The site targeted here, on a sugar fermentation stimulation protein homolog, poses a mixed chemical problem. Two phenylalanines sit among many arginines and other polar residues, spread across loops, strands and helices. A binder has to fit this uneven surface while compensating any polar group that it strips of water.

Target sequence: MVKLPENLVKARFLSRPNRFTVVAEGEGGPFTAFLADPGRLTELLLPGTELFLAPAKESAGRKTLYDVVLAYRGGIFISLDSRLPNRLFAAAFHGRKLVPFIGYRELTSEVKTGSSRLDFLLTGSEPELPPCYVEVKSVTLVSDGNVALFPDAPTARGTRHLEELMGLKYRGCRAAVVFIIQREDADFFAPNESTDPLFARALRQAAEAGVEIYAYRCRISLKAACLADAVPVRLDVYF

Starting minibinder, 81 residues: GEEELKKKSEALFKEFMDKIENASPEDIAKAKKAYLDWDPFGAISLGEAFLAIGAILGIDDDIAYLTDEQIMQIFEKVKNA

Predicted structure:
Amino acid sequence: MVKLPENLVKARFLSRPNRFTVVAEGEGGPFTAFLADPGRLTELLLPGTELFLAPAKESAGRKTLYDVVLAYRGGIFISLDSRLPNRLFAAAFHGRKLVPFIGYRELTSEVKTGSSRLDFLLTGSEPELPPCYVEVKSVTLVSDGNVALFPDAPTARGTRHLEELMGLKYRGCRAAVVFIIQREDADFFAPNESTDPLFARALRQAAEAGVEIYAYRCRISLKAACLADAVPVRLDVYF
Amino acid sequence: GEEELKKKSEALFKEFMDKIENASPEDIAKAKKAYLDWDPFGAISLGEAFLAIGAILGIDDDIAYLTDEQIMQIFEKVKNA
């Protein structure tokens, strides 16, 4: 479980002047807010969508007093914080809730692997297991039929991370990619073939090479987020 | 109206470009590092990298006036500085 900011304010989405800014309407009228996630979010950021925003902490070099944290749409909360998935993974690991990784006792963040960096390294198993490298991906796009899709825009960086994980698997480590779906309404996960066919191919190649692939949906409220159920990963269906 | 917003957009874009051109070597090095350190799931997001660049340059204006194209040109200017 990860606590959300306590001072969330409600507003309604009006427009998106650029990728990092939304205009929202609160009780005092329209105001601008920072949106850290550069994703398209076209299914969520529609006129009238309810947003929940946190006051900005340090605002040097900016006039926006709020950060976008949540959207409420379709009767559910959706997290728009692209850094929340890494915190959810770490909290679930320490809470012993990640069955695939239950044998490990230590988690190291932001681990260098040659010239690259991956999100986590899991170690400290007894009996000793291979070190496990984990890359976490944030997912917000859920399409018709309750399929969570990644990515929401082409991602050369994501493809490069899969190639790194395959290399680690080849060297005798465990390697995993974990898709954290920042909403509760996904029934399964698939790669977004139409948006990024190169990423989709790399994900299938990673699976064939023995890289483990997991997807989890989240339960999100105004006060907290937690990792919820694992969902099936479908690599044989094209979206 | 629309003409007023366009003038604010162009003025802010020009301020970014001028400040990058005239920044100290130390500030350019910091701005380049902020751009290179971005990661959607890592230490900072791309949006946070942009805010950091503005702060390093001493720009205190609403980035909502910038278009997506202007934002990307600012990143490119920093990259090539």

All structures and binding effects described here were computed, not observed experimentally. Each step was made on the parent, the best design so far, and compared with it.

## Step 1: position 51

Changing binder Leu51 to Phe lowered predicted affinity. In helix 3, the leucine had rested against target Phe34 and Arg62. The variant could not be placed reliably on the target, so the cause was unclear, and leucine stayed.

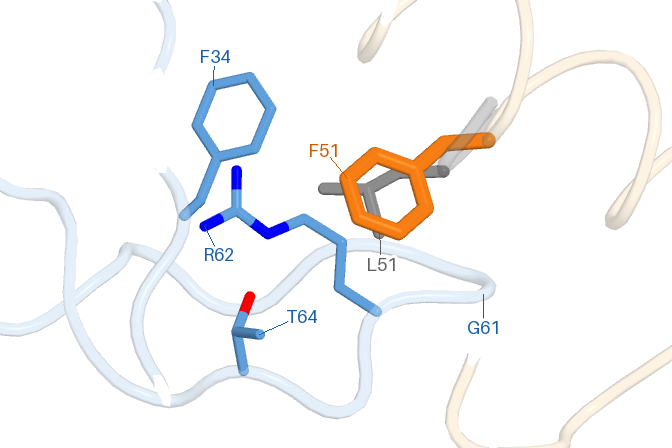
Leu51 to Phe near target Phe34 and Arg62, with the old side chain gray, the new one orange and target residues blue. Dashes in these pictures mark polar contacts in a single prediction; a bond that most other predictions lack is treated as absent in the text.

## Step 2: positions 64, 66 and 68

Ala64 to Ser, Leu66 to Phe and Asp68 to Glu made predicted binding far weaker. The original residues, running from a loop into helix 4, had engaged target Thr21, Asn18 and Arg19. No dependable complex emerged, and blame could not be divided among the three.

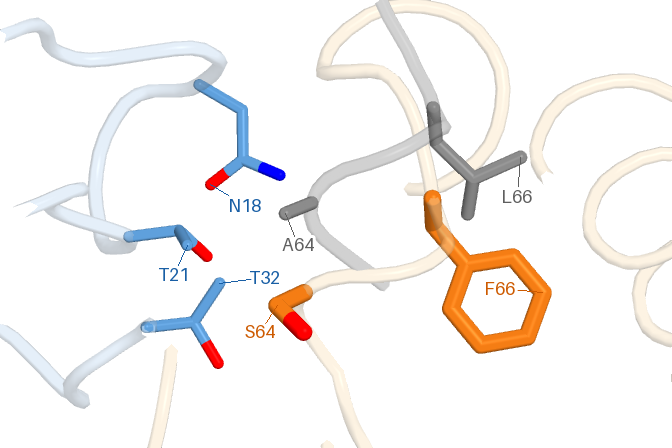
Ala64 to Ser and Leu66 to Phe, with target Asn18, Thr21 and Thr32.

## Step 3: position 46

With Leu46 to Glu, predicted affinity rose sharply. This helix 3 residue still touched target Phe20, but now also formed a salt bridge with Arg19. Glutamate probably suited the spot because its methylenes could meet the ring while its carboxylate reached the arginine.

Binder Ile63 and Phe75 also settled against Phe20, and Asp60 paired with target Lys63. This became the parent.

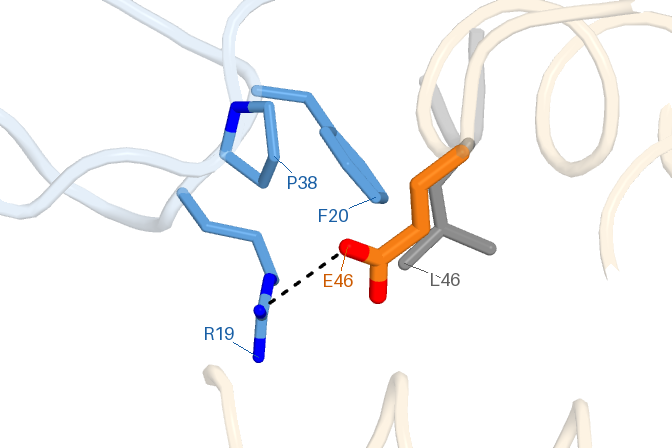
Leu46 to Glu, with target Arg19 and Phe20.

## Step 4: positions 46 and 64

Glu46 to Asp with Ala64 to His was far inferior by the score. Aspartate, one methylene shorter, kept target Phe20 but lost Arg19, while the histidine touched Thr21 and Thr32. The binder shifted, bringing its Asp39 near the like charges of target Asp119 and Glu135. Either substitution could have been responsible.

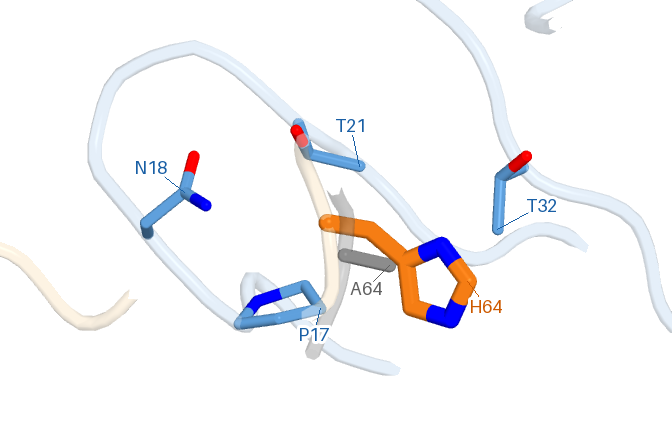
Ala64 to His, with target Thr21 and Thr32.

## Step 5: positions 63, 64 and 68

Ile63 to Asn, Ala64 to Trp and Asp68 to Glu were expected to reduce affinity greatly. Ile63 had lain against target Phe20 and Ala64 against Thr21, so lost hydrophobic contact or crowding was plausible. Without a trustworthy structure, neither could be confirmed, nor Glu68 cleared.

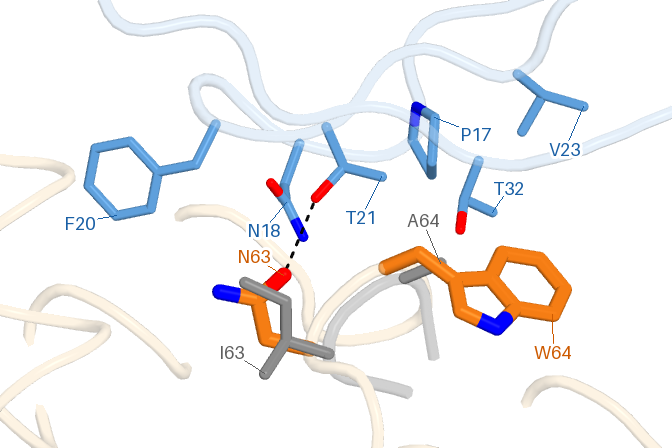
Ile63 to Asn and Ala64 to Trp, with target Asn18, Phe20 and Thr21.

## Step 6: positions 40, 54 and 72

Pro40 to Glu, Gly54 to Lys and Met72 to Asp strengthened predicted binding, and all were carried forward. Position 40 in helix 2 remained peripheral. The other two had lacked steady contacts, but Lys54 in helix 3 now hydrogen-bonded to the backbone of target Gly61, and Asp72 in helix 4 formed a salt bridge with Arg19. These additions may have outweighed the loss of binder Asp60's bridge to Lys63.

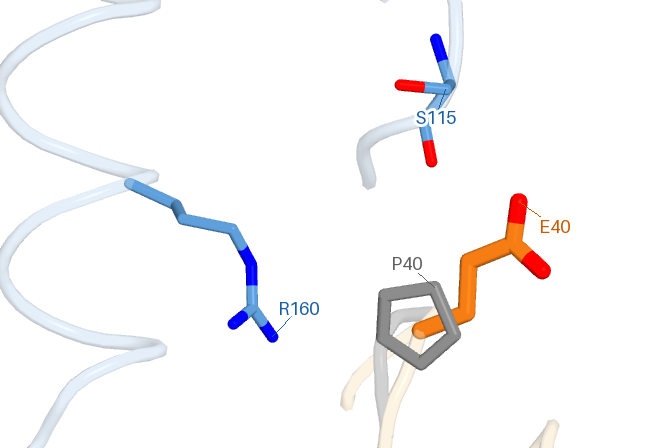
Pro40 to Glu, with target Ser115 and Arg160.

## Step 7: position 75

Phe75 to Leu left predicted affinity about level. This helix 4 position lost its contact with target Phe20 and only grazed Arg19, suggesting that the aromatic pairing was dispensable. The parent kept phenylalanine.

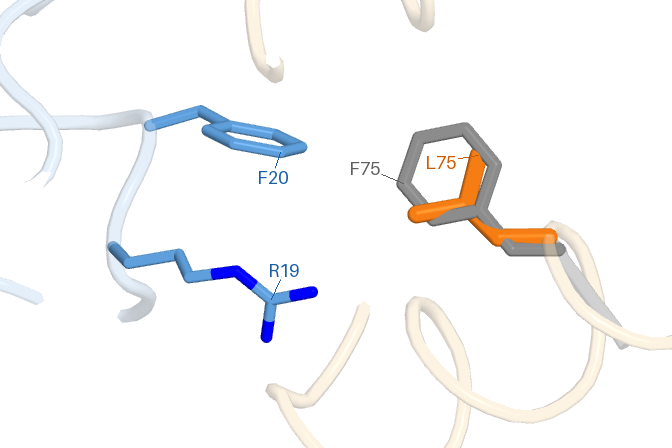
Phe75 to Leu, with target Arg19 and Phe20.

## Step 8: positions 38 and 51

After Trp38 to Asp and Leu51 to Trp, predicted affinity fell. Position 38 in helix 2 lost its backbone hydrogen bond to target Arg157, despite gaining a complementary charge. Trp51 spread beyond target Phe34 to Gly61 and Arg62, but whether that broader contact helped or hurt was unresolved.

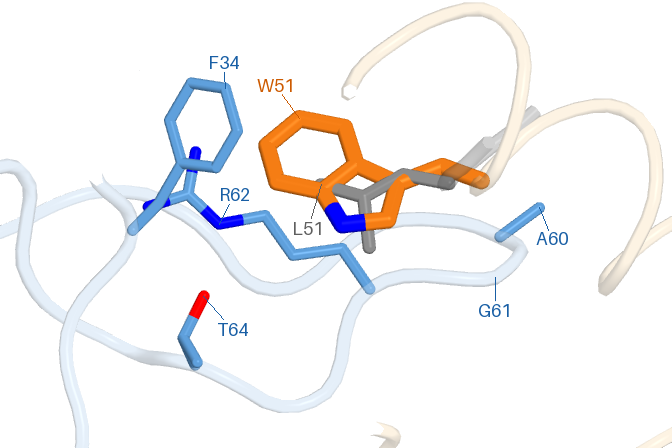
Leu51 to Trp, with target Phe34, Gly61 and Arg62.

## Step 9: position 68

Asp68 to Asn made little difference to predicted binding and was not kept. The amide gave up the salt bridge to target Arg19, yet still hydrogen-bonded to its backbone and nestled against Asn18 and Arg19. Shape and hydrogen bonding apparently mattered more here than charge.

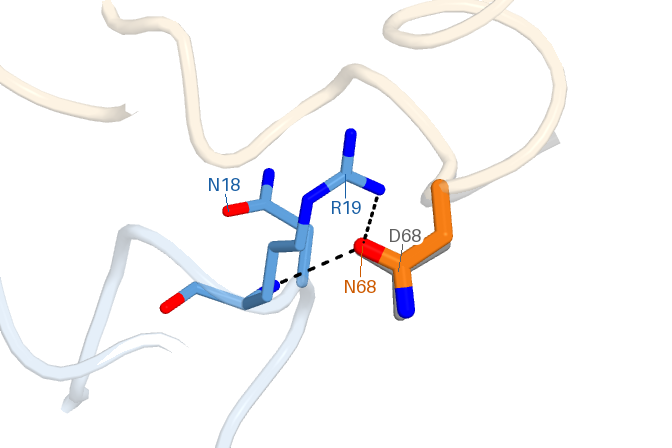
Asp68 to Asn, with target Asn18 and Arg19.

## Step 10: position 51

Leu51 to Tyr was comparable by the score. Tyrosine preserved the contact with target Phe34, so an aromatic ring could be accommodated. The contacts did not explain why phenylalanine had fared worse in an earlier parent. Leucine remained.

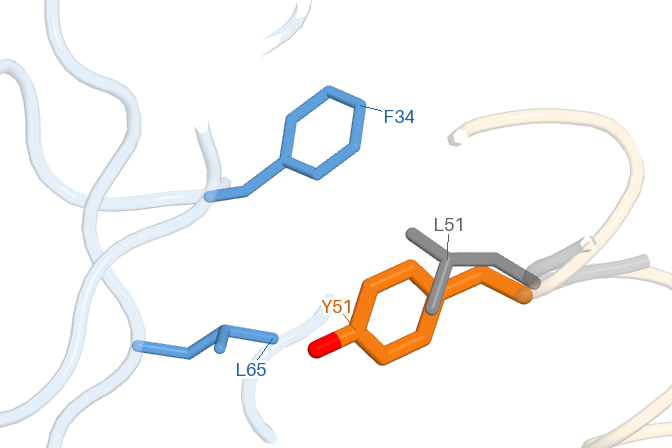
Leu51 to Tyr, with target Phe34 and Leu65.

## Step 11: positions 62 and 63

Asp62 to Gly and Ile63 to Val made predicted affinity much lower. Glycine lost the hydrogen bond to target Thr32 and most contact with Lys63. Valine kept the backbone bond to target Asn18 but no longer reached Phe20. Trimming both residues probably loosened the loop, since neighboring Ala64 also left target Thr21.

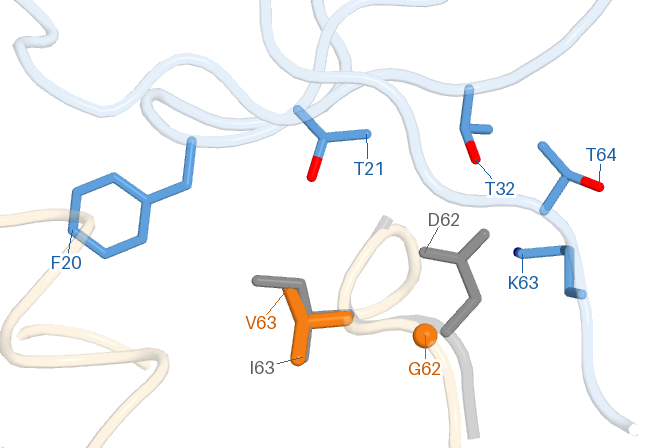
Asp62 to Gly and Ile63 to Val, with target Phe20, Thr32 and Lys63.

## Step 12: positions 41, 45 and 62

Phe41 to Val, Ser45 to Thr and Asp62 to Glu, all in loops, left predicted binding essentially unchanged. Val41 added a backbone hydrogen bond with target Arg117, Thr45 stayed marginal, and Glu62 kept target Lys63 but lost Thr32. Gain and loss may have cancelled, and the parent stood.

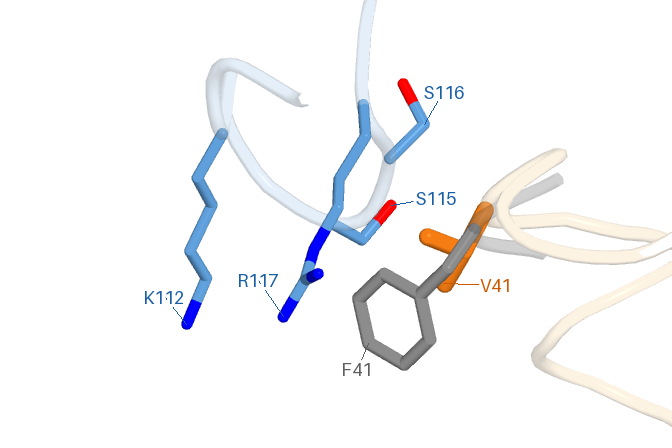
Phe41 to Val, with target Ser116 and Arg117.

## Step 13: positions 39 and 41

Asp39 to Ala and Phe41 to Gly were expected to enhance affinity, and both entered the parent. Ala39 retained the backbone hydrogen bond to target Arg160, while Gly41 largely let go of Arg117. That arginine gained a salt bridge from binder Asp37 and a backbone bond from Glu40, and Trp38 settled against target Arg157. Removing the ring may have let helix 2 seat more closely, though neither substitution was tested alone.

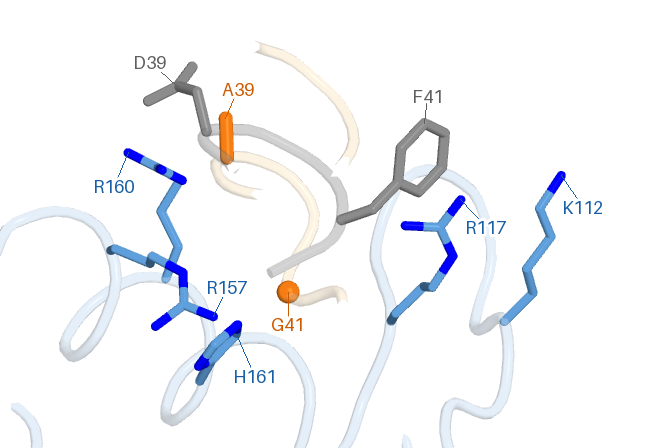
Asp39 to Ala and Phe41 to Gly, with target Arg117, Arg157 and Arg160.

## Step 14: position 43

With Ala43 to His, predicted affinity held steady. This loop position already touched target Glu110, and histidine added a hydrogen bond to it. The bond perhaps only repaid the cost of displacing water, and alanine was retained.

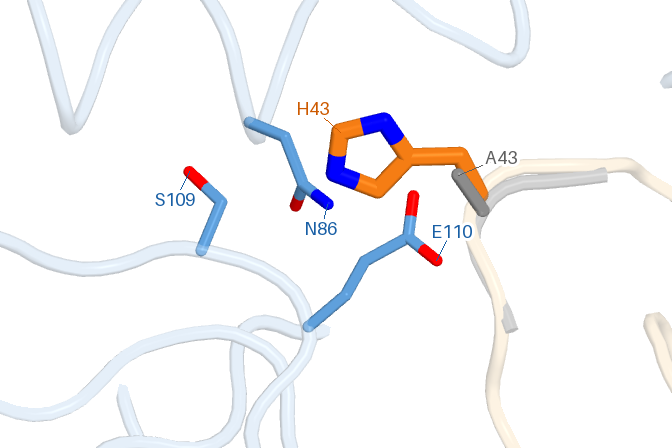
Ala43 to His, with target Glu110.

## Step 15: position 39

Ala39 to Glu roughly tied with the parent by the score and was set aside. A salt bridge to target Arg160 replaced the backbone hydrogen bond to the same residue, apparently an even trade.

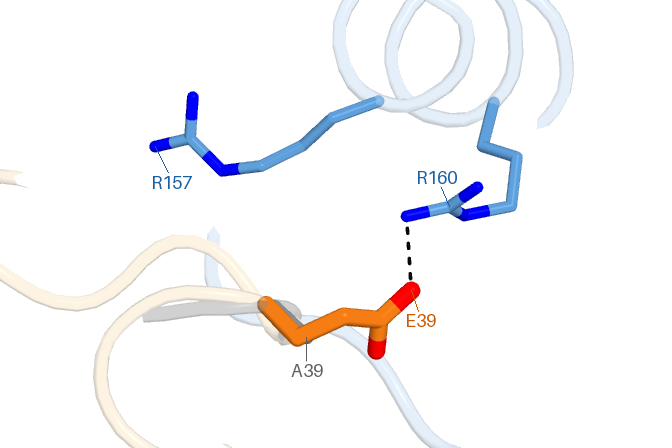
Ala39 to Glu, with target Arg157 and Arg160.

## Step 16: positions 54, 60 and 68

Lys54 to Gln, Asp60 to Ser and Asp68 to Asn gave similar predicted binding. Gln54 still bonded to the backbone of target Gly61, Ser60 stayed at the fringe, and Asn68 again held the backbone of target Arg19 without a salt bridge. The three charges seemed dispensable as a set, though the parent kept them.

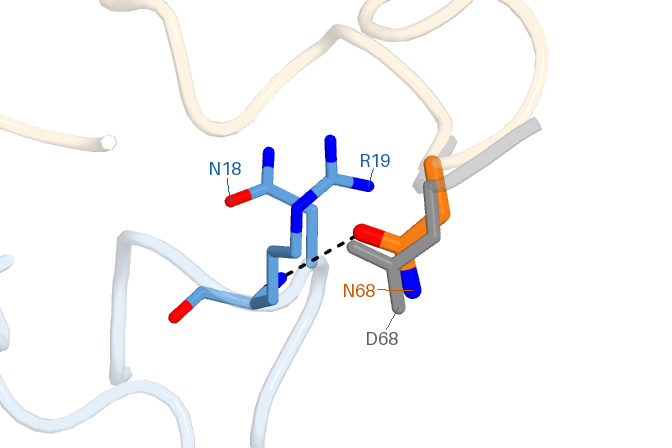
Asp68 to Asn, with target Asn18 and Arg19.

## Step 17: position 68

On changing Asp68 to Trp, predicted affinity fell steeply. The indole touched target Arg16 as well as Asn18 and Arg19, but both polar links to Arg19 vanished. Since asparagine had managed without the salt bridge, the lost backbone hydrogen bond or the added bulk was the likelier cause.

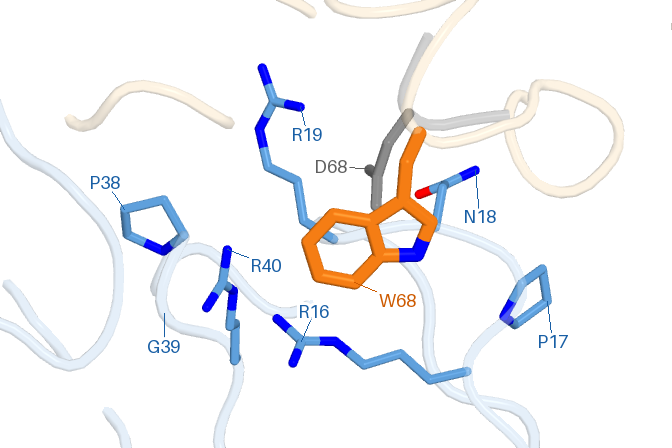
Asp68 to Trp, with target Arg16, Asn18 and Arg19.

## The resulting design

The best design came from step 13 and combined Ala39, Glu40, Gly41, Glu46, Lys54 and Asp72. Its predicted binding was far stronger than that of the starting design, and its interface was modelled with confidence.

Final sequence: GEEELKKKSEALFKEFMDKIENASPEDIAKAKKAYLDWAEGGAISEGEAFLAIKAILGIDDDIAYLTDEQIDQIFEKVKNA

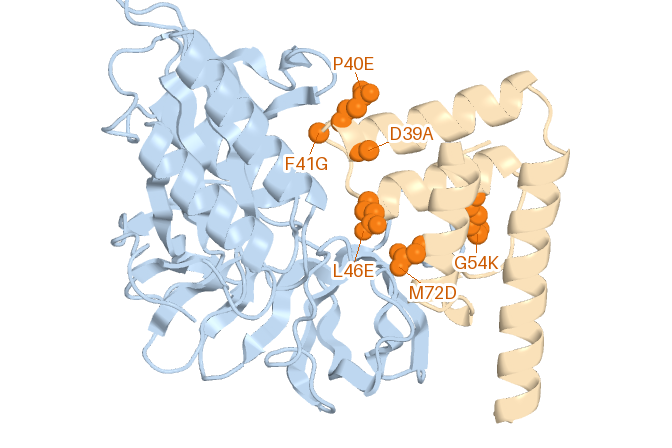
The final complex, with the target pale blue, the binder pale orange and side chains that differ from the start as orange spheres.

## What this target wants

The predictions favored a binder built around target Asn18, Arg19 and Phe20. The clearest preference was for glutamate at binder position 46, long enough to touch the ring and pair with the arginine. Position 68 suited a compact hydrogen-bond acceptor, Asp or Asn. Binder Phe50, Ile63 and Ile71 supplied hydrophobic cover for Phe20, and Asp72 offered Arg19 another partner.

Elsewhere, the models favored Leu or Tyr at 51 against target Phe34, and Lys or Gln at 54 to reach the backbone of target Gly61. They also preferred the small pair Ala39 and Gly41, with helix 2 engaging target Arg117, Arg157 and Arg160.

The predictions argued against Trp at 68 and Phe at 51. From combined substitutions only, they also cautioned against shortening Glu46, replacing Trp38, trimming residues 62 and 63, or enlarging Ala64. An extra polar contact did not by itself guarantee higher predicted affinity, even a salt bridge to this arginine-rich surface.